Target, restriction endonuclease subunit S from Flavobacteriales (possibly one domain of it): MSNRNVTIKKICKLNRETIRSNNQPDYINYLDTGNITRNKIDEIKNLINGIDKFPSRAQRKVQKNTIIYSTVRPEQEHFGIIENPIENLIVSTGFTTLDIIDETIDAKYLYYSITNKSITDYLNTIAANNVTSYPSLNPSDIGDLILQIPSNKIEQQKIAKVLSDLDAKIELNNSINDNLSKRN

Starting design, a 91-residue minibinder: MSLEEKLEKTIKKYKKGFKNPDEAYKKQEELGDDYLDIKKEFKVKKMSKKSKKEIKKKLKELKSIFMKKGPADPIKEFFDQQEEELDEDLD

Here is the predicted structure of the unmutated complex.
Amino acid sequence: MSNRNVTIKKICKLNRETIRSNNQPDYINYLDTGNITRNKIDEIKNLINGIDKFPSRAQRKVQKNTIIYSTVRPEQEHFGIIENPIENLIVSTGFTTLDIIDETIDAKYLYYSITNKSITDYLNTIAANNVTSYPSLNPSDIGDLILQIPSNKIEQQKIAKVLSDLDAKIELNNSINDNLSKRN
Amino acid sequence: MSLEEKLEKTIKKYKKGFKNPDEAYKKQEELGDDYLDIKKEFKVKKMSKKSKKEIKKKLKELKSIFMKKGPADPIKEFFDQQEEELDEDLD
């Protein structure tokens, strides 16, 4: 089966939509970069407008299958795929969000393709060398990535299923261990 | 403390720079939070047209501290949005 090259910015919309500080929703469910690692969410904070202060980074909207990738310290692997977002989920501007606009691309496959070790190490090198007001990735560093992917979407889905099944087994084992440890 | 004094103190707070990426990342959020606090006070405080102009000038100075060395896109995005919102409120 054939492979093809794709450029991320041609198949995704990056940082699609934000909320405005002068017109905020009644509440948000806020996910900061430190609260997700390799798709495992540790905490989402419910913040009520008028009662809780919304952090200045609480801006990025997500939708079904939005991929989120932390732009700071890529080696910390604060990334994930939001398969089914809860209502009013807002993620930090510390993430770049990726929303697929090309229907021939499987979202889970793309998530695994941009979060593998080779890509993570590459992006970590770029973040370390960027000359900015603080060291980080720019959205264009992710948008300019070129990936070789299977042209056949069914093949993409088969590969993604193998990887997601492995992740599910790892998560089950971790959940059993966490229940035994108790967090106090 | 006057809004002008609060803004000068904030500007001085952020002129020191940072030692490493984690400090820089944390300071950006602190700046955003501090900026929003000042903007909220500015929107409700009654003051002369001259004082408003001077406060806006100092807000731009605060922005420039983080914009000098090729800003990260989220910093630029934040300030662009905040300045747009200020202009809308003054119409």
């Amino acid at each position: 089966m054939s492979n093809r090259n794709v450029t991320i910015k041609k198949i995704c919309k990056l940082n699609r939509e934000t909320i405005r500080s002068n017109n905020q929703p009644d509440y948000i469910n806020y996910l900061d970069t430190g609260n997700i690692t390799r798709n495992k969410i540790d905490e989402i904070k419910n913040l009520i407008n008028g009662i809780d202060k919304f952090p200045s980074r609480a801006q990025r909207k997500v939708q079904k299958n939005t991929i989120i990738y932390s732009t700071v310290r890529p080696e910390q692997e604060h990334f994930g795929i939001i398969e089914n977002p809860i209502e009013n989920l807002i993620v930090s501007t510390g993430f770049t969000t990726l929303d697929i606009i090309d229907e021939t691309i499987d979202a889970k496959y793309l998530y695994y393709s941009i979060t593998n070790k080779s890509i993570t190490d590459y992006l970590n090198t770029i973040a370390a060398n960027n000359v900015t007001s603080y060291p980080s990735l720019n959205p264009s560093d992710i948008g300019d990535l070129i990936l070789q992917i299977p042209s056949n979407k069914i093949e993409q889905q088969k590969i993604a299923k193998v990887l997601s099944d492995l992740d599910a087994k790892i998560e089950l084992n971790n959940s059993i261990n966490d229940n035994l440890s108790k967090r106090n | 403390m006057s809004l002008e004094e609060k803004l000068e103190k904030t500007i001085k707070k952020y002129k020191k720079g940072f030692k490493n990426p984690d400090e820089a990342y944390k300071k950006q959020e602190e700046l955003g939070d501090d900026y929003l606090d000042i903007k909220k006070e500015f929107k409700v405080k009654k003051m002369s047209k001259k004082s408003k102009k001077e406060i806006k000038k100092k807000l731009k100075e605060l922005k420039s501290i983080f914009m000098k060395k090729g800003p990260a896109d989220p910093i630029k995005e934040f300030f662009d949005q905040q300045e747009e919102e200020l202009d809308e409120d003054l119409d």

The site consisted mostly of target loops. It included a basic stretch carrying Lys53, Ser56, Arg57 and Arg60, along with packing surfaces at Val72, Tyr134 and Pro139. The binder faced it with helices 2 and 4. Every structure and binding outcome here was computed, and none was measured.

Round 1 changed Leu31 to Phe in binder helix 2. Binding was expected to decrease relative to the starting design. Leu31 had no steady target contact, yet the variant could not be placed reliably, so contacts did not explain the loss. The start remained the current lead.

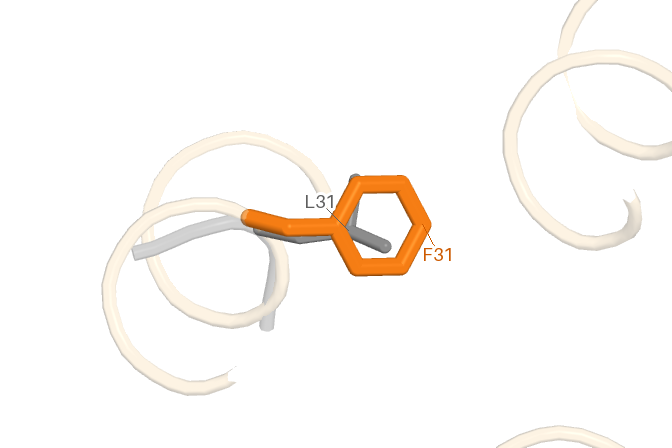
Leu31 to Phe, with no target residue near enough to draw; close-ups show old side chains in gray, new ones in orange and target residues in blue. Dashes in these pictures mark polar contacts in a single prediction; some don't hold up in repeat predictions, and the text doesn't count them.

Round 2 checked Asp73 to Ile, in helix 4, in silico; it looked like a large downgrade. Aspartate had rested against target Pro139, while isoleucine left no dependable binding mode. A more hydrophobic side chain was evidently not enough beside that proline.

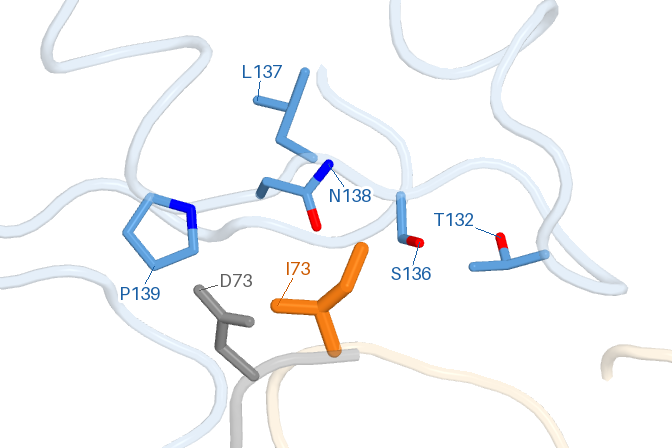
Asp73 to Ile, with target Ser136, Asn138 and Pro139.

Round 3 combined Glu29 to Asp with Asp73 to Phe. According to the structural model, the pair greatly decreased binding. Glu29, in helix 2, had formed a salt bridge with target Arg57, and the variant's placement was uncertain. The shorter aspartate may have reached Arg57 poorly, but either change could have been responsible.

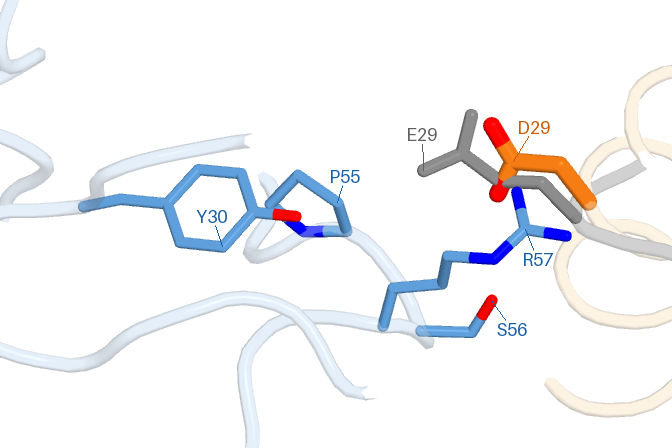
Glu29 to Asp, with target Tyr30, Ser56 and Arg57.

Round 4 combined Glu23 to Asp with Asp73 to Tyr. The predicted interface was better than the current lead's. Position 23 made no steady contact in either form, and Tyr73 lay against target Pro139 as aspartate had. Binder Gln28 gained a hydrogen bond to target Ser133, while helix 4 gave up some contact with target Arg20 and Asn22. Aromatic rings often stack well on proline, but neither change was tested alone. Both were carried forward.

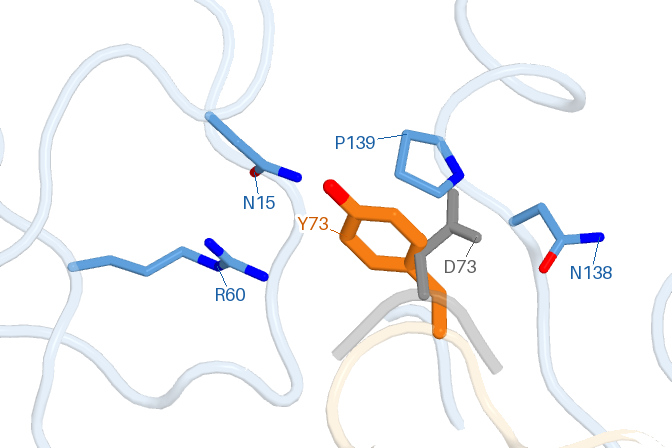
Asp73 to Tyr, with target Asn15, Arg60, Asn138 and Pro139.

Round 5 changed Tyr25 to Lys in helix 2. The modelled complex was likely much looser than with the current lead. The tyrosine had nestled against target Arg57, Val72 and Tyr134, and lysine gave no convincing arrangement. It probably removed a broad packing surface while bringing positive charge near Arg57.

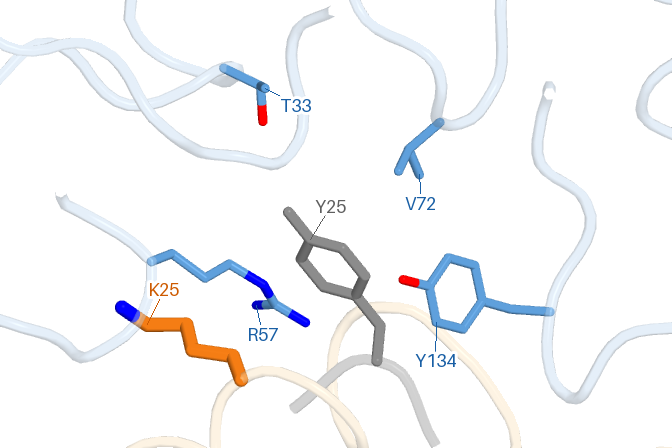
Tyr25 to Lys, with target Arg57, Val72 and Tyr134.

Round 6 changed Gly70 to Ala in a binder loop. Binding was expected to increase over the current lead. Glycine had only grazed target Val131, Thr132 and Ser133. Alanine packed against the first two and formed a backbone-to-backbone hydrogen bond with the third. Its methyl group may have filled a gap and steadied the loop. The change was kept.

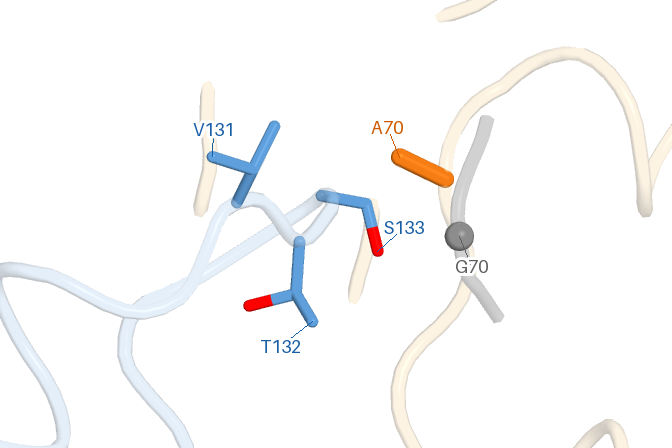
Gly70 to Ala, with target Val131, Thr132 and Ser133.

Round 7 checked Gln28 to Phe with Pro71 to Asp in silico; the pair looked like a severe downgrade. Gln28 had hydrogen-bonded to target Ser133 and Tyr134, while Pro71 had brushed target Thr132 and Ser133. No trustworthy complex emerged. Phenylalanine cannot make those bonds, and losing proline may have loosened the loop, but the effects were not separated.

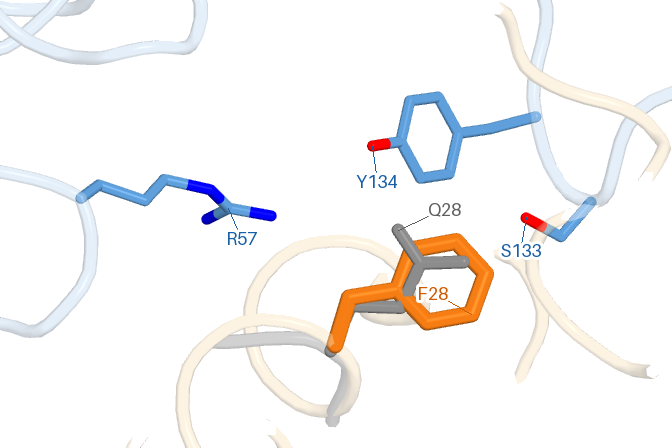
Gln28 to Phe, with target Arg57, Ser133 and Tyr134.

Round 8 changed Leu36 to Gln in helix 2. In the structural model, this greatly increased binding. Glutamine retained leucine's packing against target Ser56 and added a hydrogen bond to the backbone of target Phe54, suggesting that this loop edge suited a polar partner. The binder shifted: its Asp33 and Asp34 gained bonds to target Lys53, its Gln28 traded target Ser133 and Tyr134 for Arg57, and its Ala70 lost the Ser133 bond. This became the current lead.

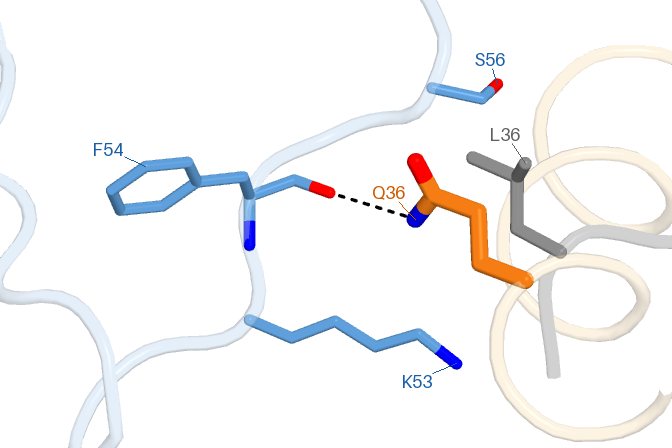
Leu36 to Gln, with target Lys53, Phe54 and Ser56.

Round 9 changed Glu29 to Asn. The predicted interface was far worse than the current lead's, with no reliable docking. Glu29 had sat near the like charge of target Asp32, but its salt bridge and packing with target Arg57 apparently outweighed that cost. Asparagine is both shorter and neutral.

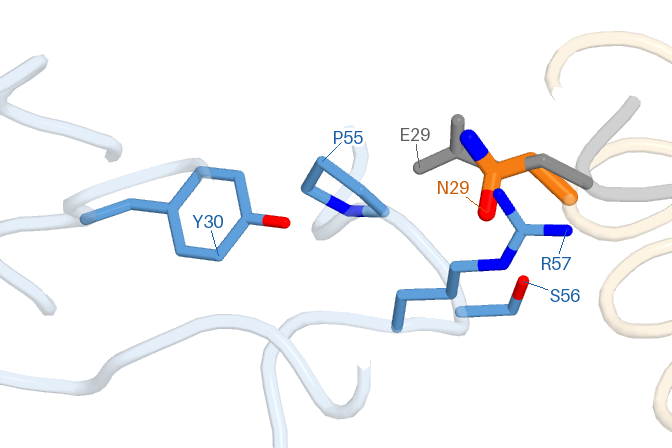
Glu29 to Asn, with target Tyr30, Ser56 and Arg57.

Round 10 combined Pro71 to Gln with Glu77 to Asp. The complex was predicted to be much looser than with the current lead. Pro71 had by then come to pack against target Val131 and bond through its backbone to target Ser136, while Glu77 paired with target Arg60. The variant had no clear placement, perhaps owing to a more flexible loop, a shorter acid or both.

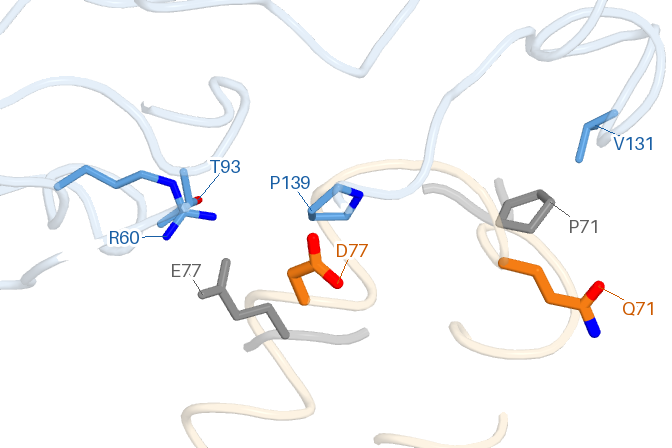
Pro71 to Gln and Glu77 to Asp, with target Arg60, Thr93, Val131 and Pro139.

Round 11 changed Pro21 to Val in helix 2. Binding was expected to fall below the current lead's. Valine touched target Tyr134 as proline had, but binder Ala70 lost the packing it had acquired on that ring, so the cost may have been indirect.

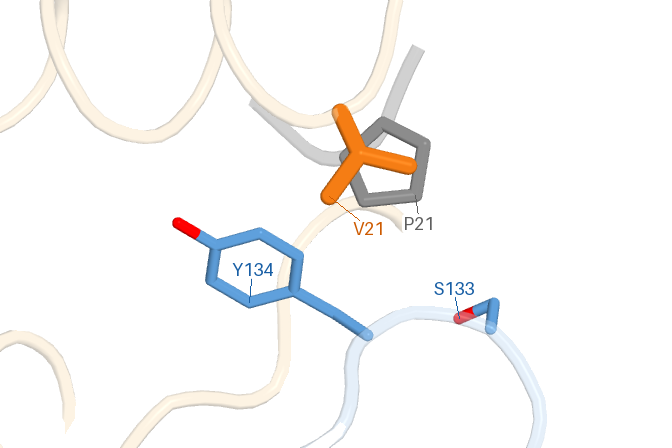
Pro21 to Val, with target Ser133 and Tyr134.

Round 12 checked Gln36 to Val in silico; it looked like a major downgrade. Valine held neither the backbone of target Phe54 nor Ser56. The binder shifted and, despite some new contacts, lost the salt bridge from its Asp34 to target Lys53. Taken with leucine, this suggested that position 36 needed both reach and a polar tip.

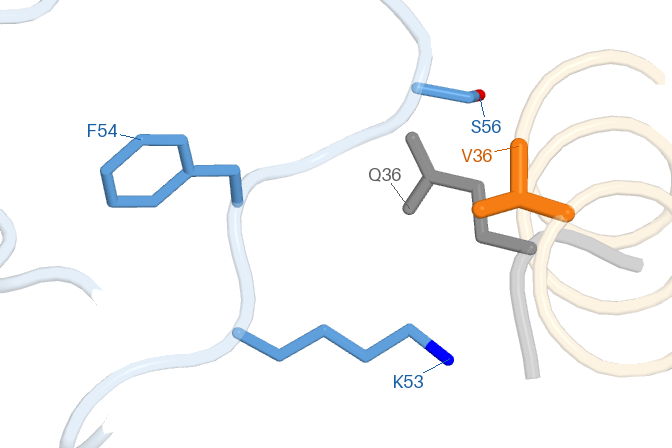
Gln36 to Val, with target Lys53, Phe54 and Ser56.

Round 13 combined Asp22 to Tyr with Glu77 to Asp. According to the model, binding decreased sharply. Binder position 22 exchanged a salt bridge with target Arg73 for packing against target Tyr134, and binder Gln36 lost its hydrogen bond. Asp77 still paired with target Arg60, which pointed toward position 22 without isolating it.

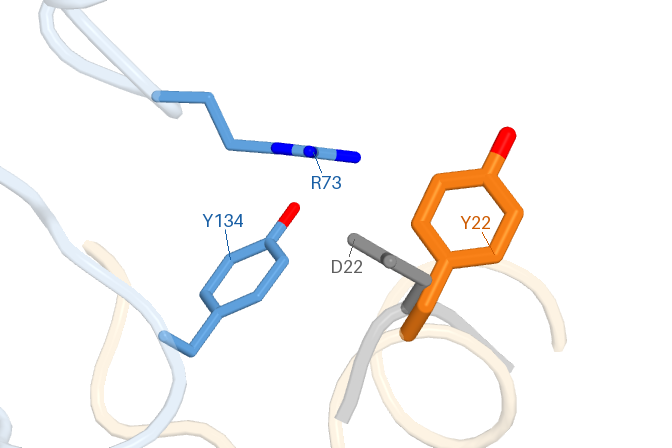
Asp22 to Tyr, with target Arg73 and Tyr134.

Round 14 combined Gln28 to Tyr with Tyr73 to Leu. The computed interface was much poorer than the current lead's, and the binder's position was uncertain. The changes removed an amide bonded to target Arg57 and a ring resting on target Pro139; either loss could have mattered.

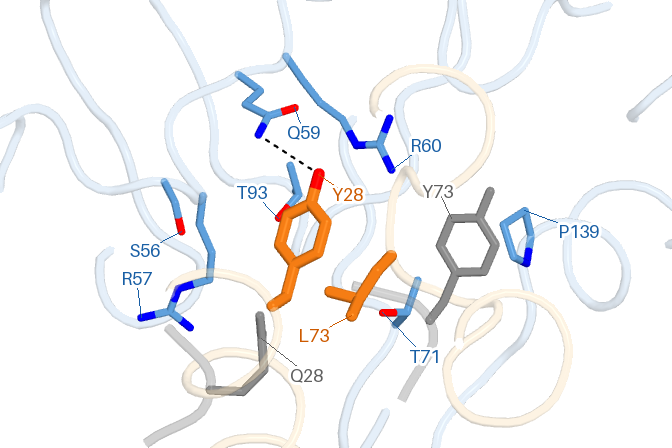
Gln28 to Tyr and Tyr73 to Leu, with target Arg57, Arg60 and Pro139.

Round 15 changed Pro74 to Glu in helix 4. The modelled complex was likely looser than with the current lead. Proline had sat against target Val72, Thr93 and Gly94. Glutamate made hydrogen bonds to target Thr93, Gly94 and Tyr134 and a salt bridge with Arg57. However, the binder moved, and its Glu29 and Asp34 lost their bridges to target Arg57 and Lys53. The new acid may have competed with Glu29.

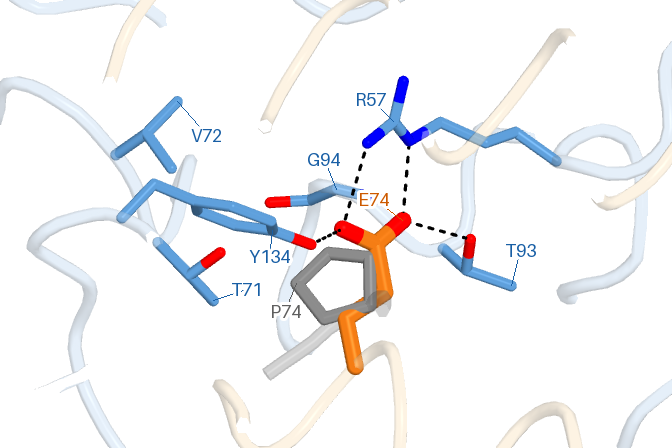
Pro74 to Glu, with target Arg57, Val72, Thr93, Gly94 and Tyr134.

Round 16 combined Asp37 to Glu with Glu77 to Gln. Binding was expected to drop far below the current lead's, and no credible arrangement was found. The original acids had paired with target Lys53 and Arg60, respectively. Lengthening one and neutralizing the other may have disturbed either bridge.

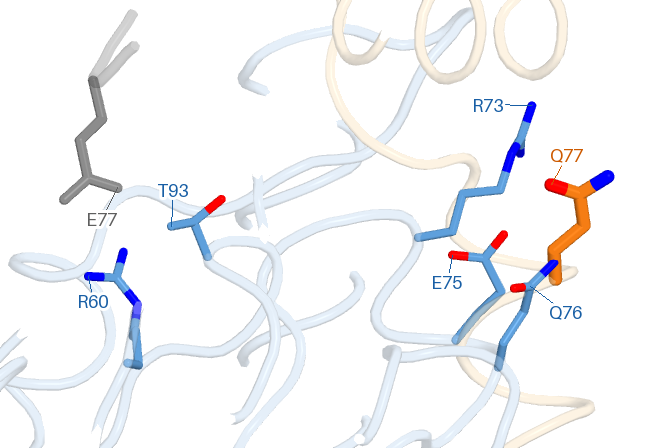
Glu77 to Gln, with target Arg60, Arg73 and Thr93.

Round 17 checked Tyr25 to Val in silico; it looked like a steep downgrade. Valine still touched target Tyr134 but missed Arg57 and Val72, and binder Asp33 lost its hydrogen bonds to target Lys53 and Ser56. As with lysine, the missing aromatic ring seemed the likely cause.

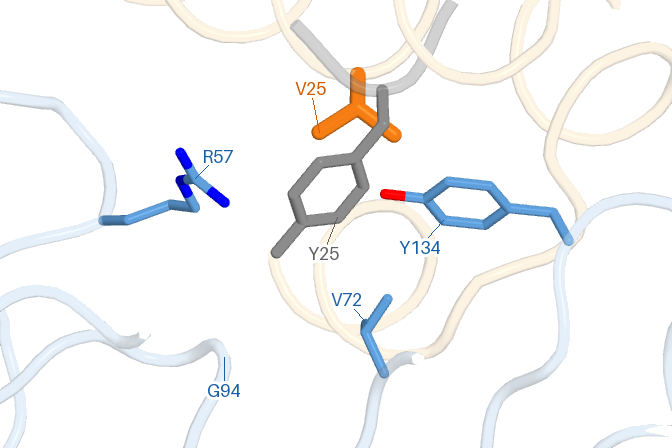
Tyr25 to Val, with target Arg57, Val72 and Tyr134.

Round 18 changed Asp89 to Glu in helix 4. According to the structural model, binding was essentially unaffected. Neither acid contacted the target steadily, and the current lead stood.

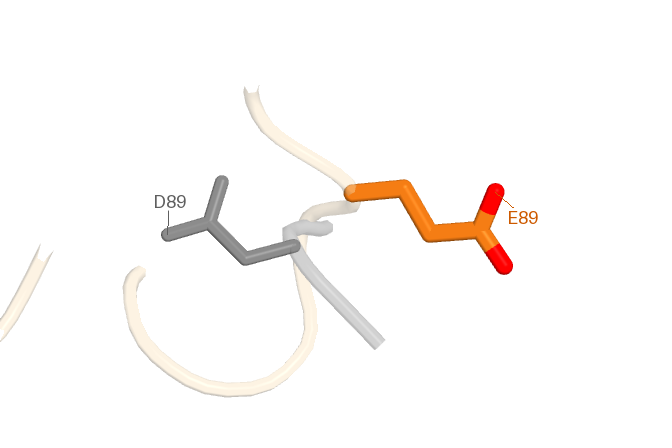
Asp89 to Glu, with no target residue near enough to draw.

The best design came from round 8 and carried Glu23 to Asp, Leu36 to Gln, Gly70 to Ala and Asp73 to Tyr. Its interface was confidently modelled, and its predicted binding was far better than the start's.

Final design: MSLEEKLEKTIKKYKKGFKNPDDAYKKQEELGDDYQDIKKEFKVKKMSKKSKKEIKKKLKELKSIFMKKAPAYPIKEFFDQQEEELDEDLD

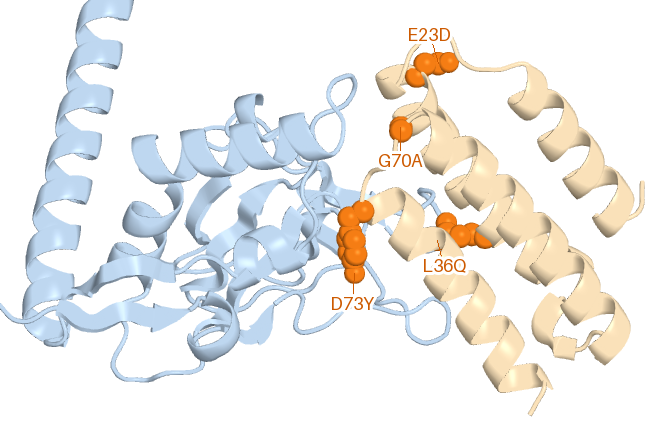
The final complex, with the target in pale blue, the binder in pale orange and side chains that differ from the start as orange spheres.

The predictions favored a binder that surrounded target Arg57 with an aromatic Tyr25, a hydrogen-bonding Gln28 and a long, acidic Glu29, and that reached the target's Phe54 backbone with the amide of Gln36. Binder acids met the other basic target residues: Asp22 with Arg73, Asp34 and Asp37 with Lys53, and Glu77 with Arg60, though none of these was changed alone. Compact side chains suited the packing positions, with binder Pro21 and Ala70 against target Tyr134 and binder Pro74 against target Val72. Tyrosine at 73, over target Pro139, was favored only as part of a pair. The predictions argued against replacing the ring at 25 with a small or basic side chain, shortening and neutralizing 29, putting hydrophobic residues at 36, or adding an acid at 74, where new bonds came at the expense of existing ones.